Engineer: The target is thioredoxin from Bacillus: MIEVSSKEHFHDNIEEGVVLVDVYAPWCNPCKMIAPTLNELEESFQNVKFLKVNADDLPEVAGDLGVMSLPTVLTFVEGEPVDRMVGFLPPETYREQLNKVVNKRTK

The starting nanobody, numbered sequentially along its chain, is: QVQLQESGGGLVQAGGSLRLSCAASGSIGSIKAMGWYRQAPGKQRELVAAITSDGDTNYANSVKGRFTISRDNAANTVYLQMNSLKPEDTAVYYCNVYIQINPYGVHKYWGQGTQVTVSS

The predicted pose of the binder on its target:
């Protein structure tokens, strides 16, 4: 997954295609628990860009996204937010929601 | 519900010191991280200092060596000791806490802010 280094880097990387964003913190145990699921999804969805945002390092990015809980997983399509998953969810939930986004936007 | 009560702000001359406090109360489970952010007029809110439940600290480069974050777990309170204050430290300072209320995530809470003004 791509670690976002700045607000500008974030905005540059969400403008096109399908982008999944994992908003996390290094000390957040539920965030660590979803990491294997997101890594598996990255291998399965090669046409989706996967970004990580450390909410401690980039509080402005997390704030602009309205993130009040960690982890929060967002999906963007062509620069527009289309999905938000808050907290640790069953692994199948992340796959199902990403499939919906990708299938709706293929073609 | 979670309440954050900030105190310790005020007016101070350059070179002076202030100590900020933020006490968490209410439906507080396990506090996982606490921090201080600041926002000057016309600028974006920025991290000043953060401390985890394990005691790891992180400081903005502009405050390293001058500011010290600490916590009192028994009082659910985070402190920011601000020494060698400069006019550029003038801002509203916000307390921030992350609380794990259930095993599925942590939730972020903000204080109301306290004004720090450093005169030259």

Analyst: All structures and binding outcomes here come from computation rather than measurement.

Engineer: What does G105Y in the nanobody's CDR3 do?

Analyst: It is predicted to boost binding. Gly105 only brushes the target's Pro30, Leu70 and Pro71. Tyrosine loses Pro71 and reaches Ser69 and Gly87, still lightly, while framework Gln44 stops packing against the target's Glu60. The ring may cover surface that glycine leaves bare. This variant becomes the template for further mutations.

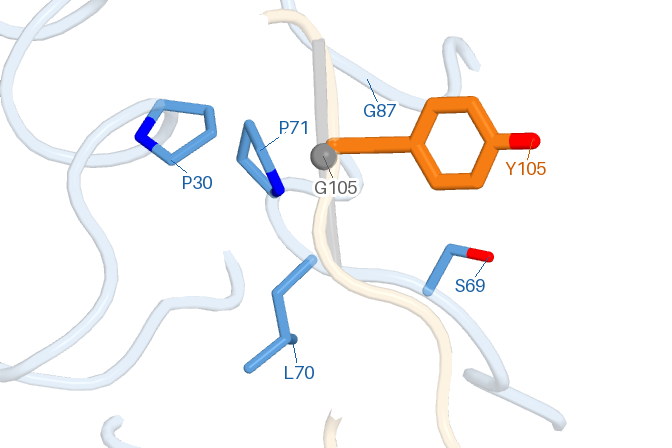
G105Y, with the old residue gray, the new one orange and target Pro30, Ser69, Leu70, Pro71 and Gly87 blue. In every panel, a dashed line is a polar contact in that particular model; the text counts only contacts that most of the models share.

Engineer: And Y104F, next door?

Analyst: Predicted binding diminishes sharply. Tyr104 packs against the target's Phe88 and shares a backbone hydrogen bond with it, but the variant has no reliable placement. Phenylalanine could in principle do both jobs, so the contacts don't explain the loss. Tyr104 stays.

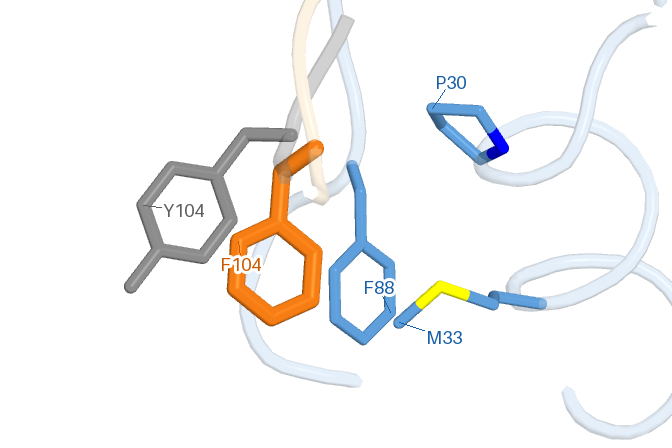
Y104F laid onto the template's pose, with target Pro30, Met33 and Phe88.

Engineer: How does T52Q in CDR2 fare?

Analyst: It is predicted to diminish binding greatly. Thr52 rests against the target's Trp27, and with glutamine the complex is too uncertain to describe. A longer, more flexible polar side chain may fit poorly beside that ring. The template keeps threonine.

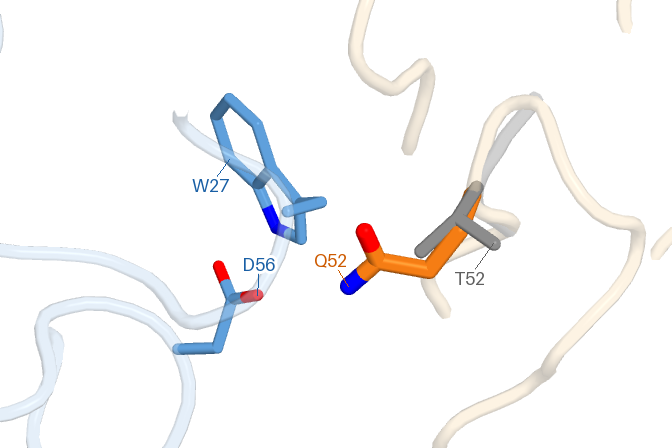
T52Q laid onto the template's pose, with target Trp27 and Asp56.

Engineer: What about H107N in CDR3?

Analyst: This is expected to diminish binding severely. His107 lies against the target's Met68 and hydrogen-bonds to its backbone and to Ser69. The variant gives no dependable pose, so I can't say which contacts asparagine keeps. This template may depend on the ring's extra hold, and histidine remains.

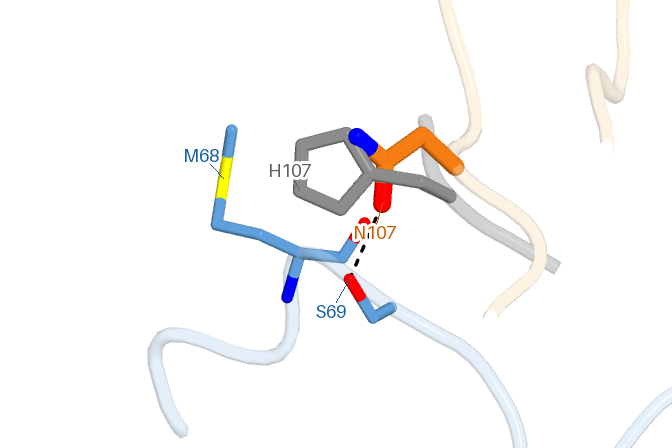
H107N with target Met68 and Ser69.

Engineer: What happens with Y98N, also in CDR3?

Analyst: Modelled binding diminishes steeply. Tyr98 packs against both Trp27 and Leu70 of the target, whereas the asparagine variant finds no convincing position. A small polar side chain probably cannot replace an aromatic ring on this hydrophobic patch. Tyr98 is retained.

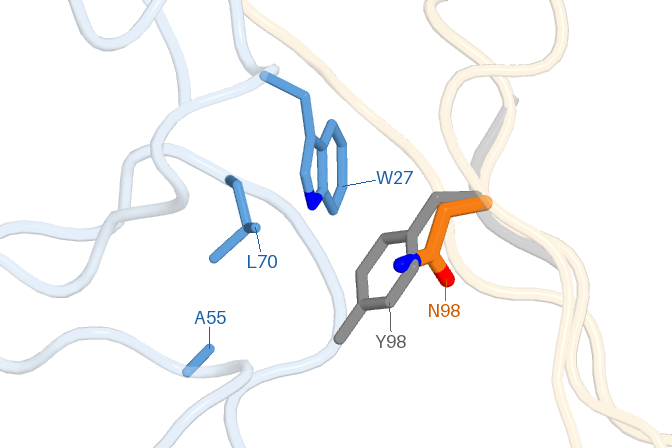
Y98N laid onto the template's pose, with target Trp27, Ala55 and Leu70.

Engineer: And K108A, near the end of that loop?

Analyst: A large boost in binding is predicted. In the template, Lys108 packs against the target's Met68 and forms a backbone hydrogen bond with it. Alanine keeps the bond without the packing, and framework Gln44 regains the target's Glu60. The backbone seems to be what counts, and a long charged side chain may be a burden beside methionine. This is the new template.

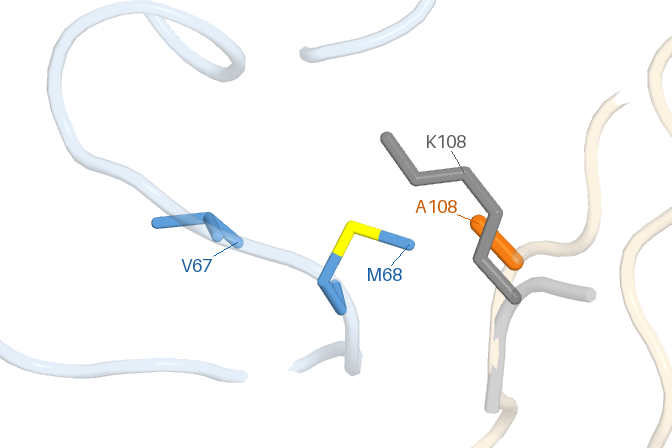
K108A with target Val67 and Met68.

Engineer: What does P103S in CDR3 do?

Analyst: It is predicted to diminish binding. Pro103 grazes the target's Pro30, and serine grazes both Pro30 and Met33. Such faint contacts explain little, though proline's rigidity may help shape the loop. Proline stays.

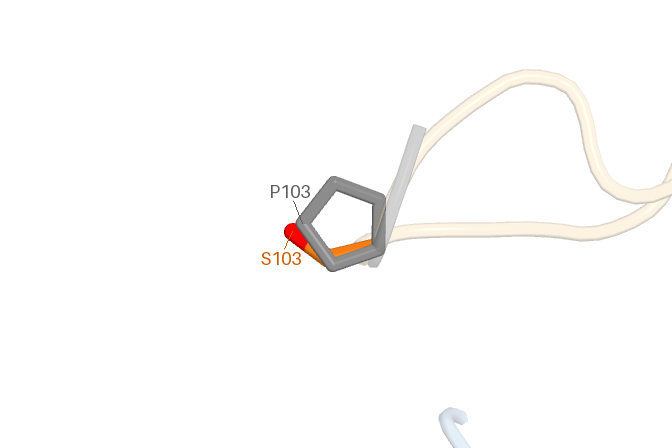
P103S, with no target residue close enough to be drawn.

Engineer: How about A33V in CDR1?

Analyst: Computed binding diminishes markedly. Ala33 sits against the target's Trp27, and with valine no trustworthy pose emerges. Valine branches right beside the backbone, which may be awkward here, though that is only an inference. The mutation is dropped.

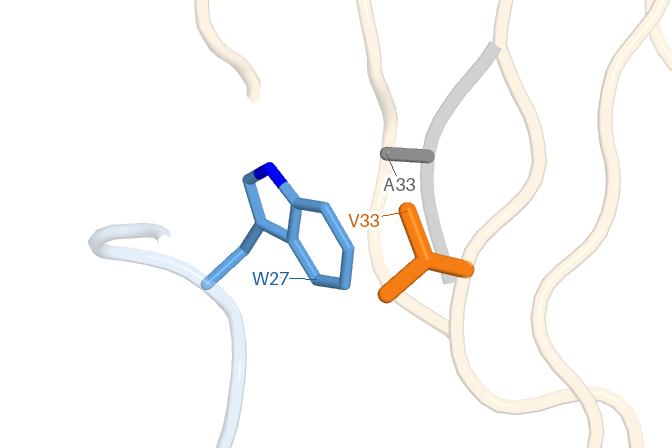
A33V with target Trp27.

Engineer: Back in CDR3, what comes of H107D?

Analyst: The prediction is that it diminishes binding. Aspartate keeps the hydrogen bond to the target's Ser69 but loses both histidine's packing on Met68 and its bond to that backbone. It may also be costly to place a negative charge here. The template is unchanged.

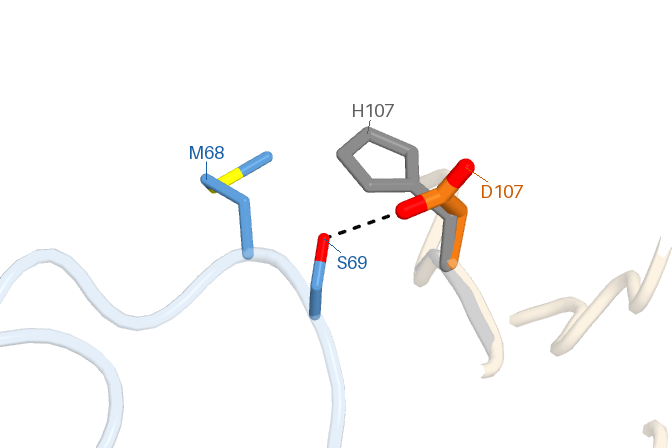
H107D with target Met68 and Ser69.

Engineer: And A33Y in CDR1?

Analyst: That is predicted to boost binding. Like alanine, tyrosine packs against the target's Trp27, but it also reaches the target's Asp56. So there is room for a large side chain, which suggests that valine's trouble is shape rather than size. Tyr33 joins the template.

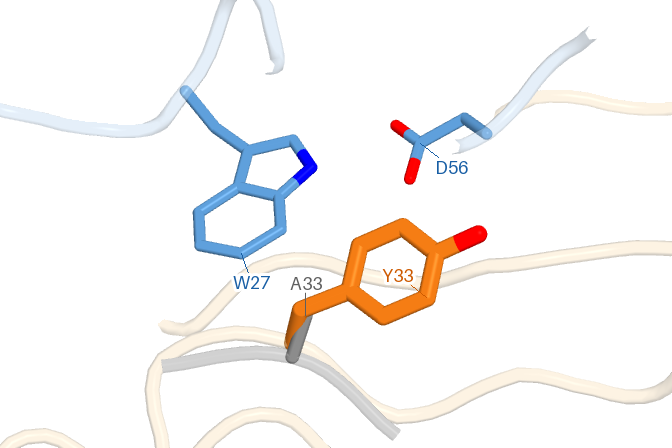
A33Y with target Trp27 and Asp56.

Engineer: What does N58K in CDR2 do?

Analyst: Binding gets a predicted boost. Asn58 has no consistent contact with the target, while lysine forms a salt bridge with the target's Asp57. Its length and positive charge suit this acidic loop, which probably accounts for the gain. Lys58 is carried forward.

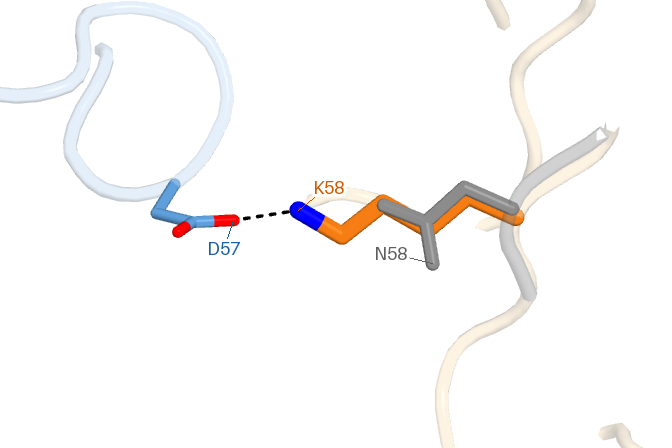
N58K with target Asp57.

Engineer: How does Y104F fare on the present template?

Analyst: Predicted binding is essentially unchanged. Phenylalanine keeps both the packing and the backbone hydrogen bond with the target's Phe88, so the hydroxyl looks dispensable here. The mutations adopted since the earlier attempt may steady the complex, though none can be singled out. The template keeps Tyr104.

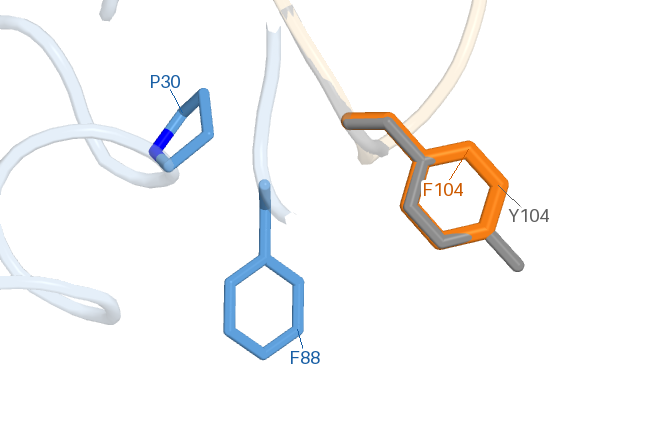
Y104F with target Pro30 and Phe88.

Engineer: And H107N on this template?

Analyst: It leaves expected binding about level. Asparagine holds the hydrogen bond to the target's Ser69 but gives up both contacts with Met68, and the nanobody's Tyr105 no longer packs against Ser69. The contacts don't explain why this costs so little, although support elsewhere may now compensate. His107 stays.

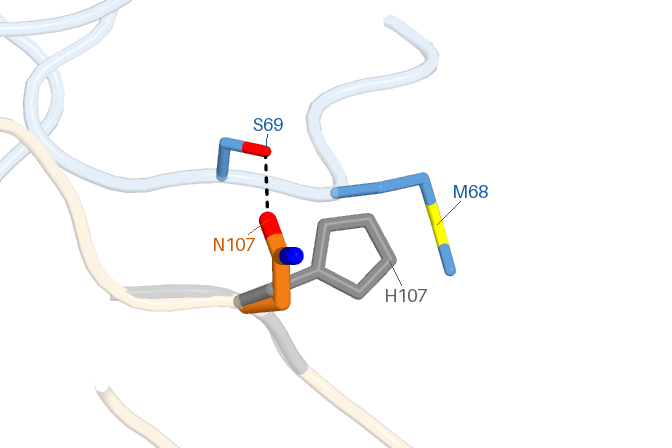
H107N with target Met68 and Ser69.

Engineer: What about D56S, in the nanobody's own CDR2?

Analyst: No real change in binding is predicted. Neither aspartate nor serine makes lasting contact with the target here. Framework Gln44 picks up packing against the target's Lys7, without evident benefit. The mutation is not kept.

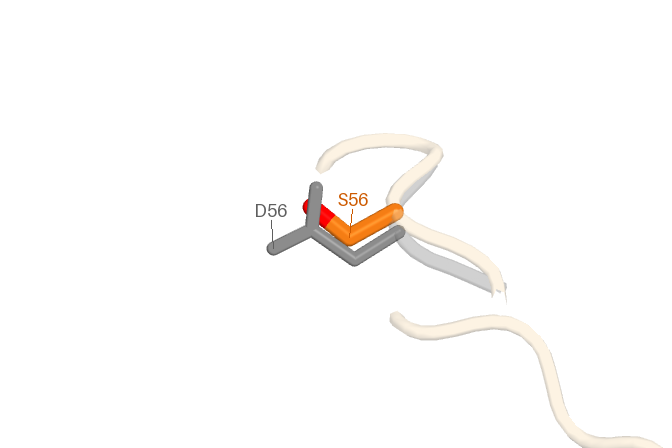
D56S in the nanobody, with no target residue close enough to be drawn.

Engineer: What happens with Y98S in CDR3?

Analyst: It is predicted to diminish binding drastically. Tyrosine's packing against the target's Trp27 and Leu70 disappears, and the nanobody takes a different pose, with serine just skimming the target's Phe88, Leu89 and Pro90. Together with the asparagine variant, this suggests that the ring anchors the pose. Tyr98 remains.

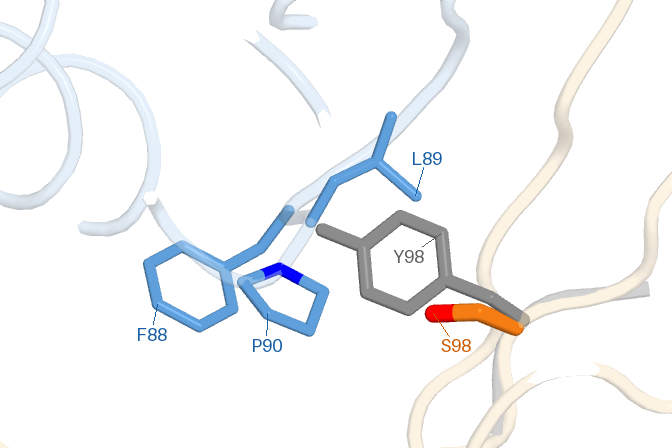
Y98S with the old binder laid onto the new pose, beside target Phe88, Leu89 and Pro90.

Engineer: And Q100T, in the same loop?

Analyst: Modelled binding diminishes. Gln100 lightly touches the target's Pro30, and the shorter threonine makes no regular contact. Lost reach or altered loop shape could contribute, but so faint a contact is a thin explanation. Glutamine stays.

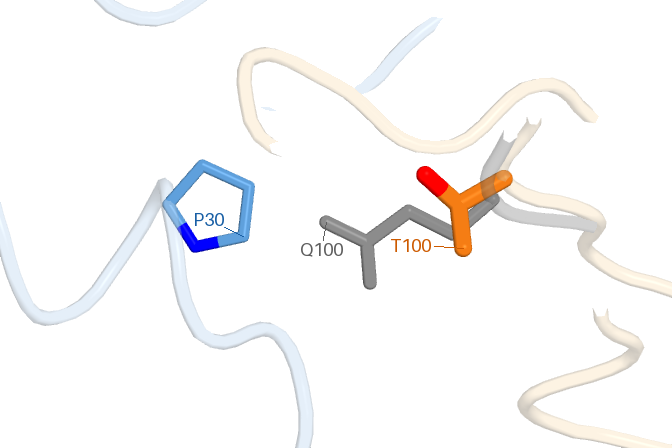
Q100T with target Pro30.

Engineer: Which design comes out best overall?

Analyst: The template carrying A33Y, N58K, G105Y and K108A. Its modelled interface is confident, and together the mutations are predicted to boost binding greatly over the start. Its sequence is: QVQLQESGGGLVQAGGSLRLSCAASGSIGSIKYMGWYRQAPGKQRELVAAITSDGDTKYANSVKGRFTISRDNAANTVYLQMNSLKPEDTAVYYCNVYIQINPYYVHAYWGQGTQVTVSS

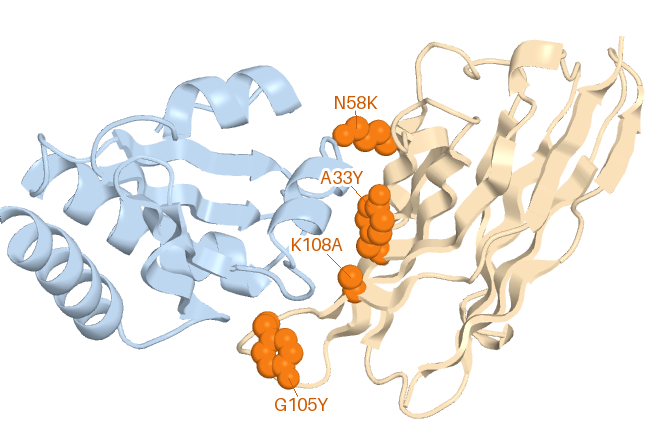
The whole final complex, with the target pale blue, the nanobody pale orange and side chains that differ from the start as orange spheres.

Engineer: So what does this target want from a binder?

Analyst: The predictions favor close packing around the target's Trp27, supplied by the nanobody's Lys32, Tyr33, Thr52, Tyr98 and Val106, with the last two also covering the target's Leu70. Position 98 appears to need its large ring, 52 prefers compact threonine to glutamine, and 33 does best with tyrosine.

They also favor CDR3 backbone hydrogen bonds, from positions 104, 106 and 108 to the target's Phe88, Leu70 and Met68 respectively. Tyrosine at 104 and histidine at 107 are the safer choices, since phenylalanine and asparagine are tolerated only on the later template. Tyrosine suits 105 and small alanine suits 108, and in the final model they pack against the target's Ser69 and Met68. Around the edge, Lys58 supplies a positive charge for the target's Asp57, while framework Tyr37, Gln44, Arg45 and Trp110 rest against the target's Pro59 and Glu60.

The predictions argue against small polar residues at 98, valine at 33, aspartate at 107 and lysine at 108, and against trading Pro103 for serine or Gln100 for threonine, however little those two touch the target.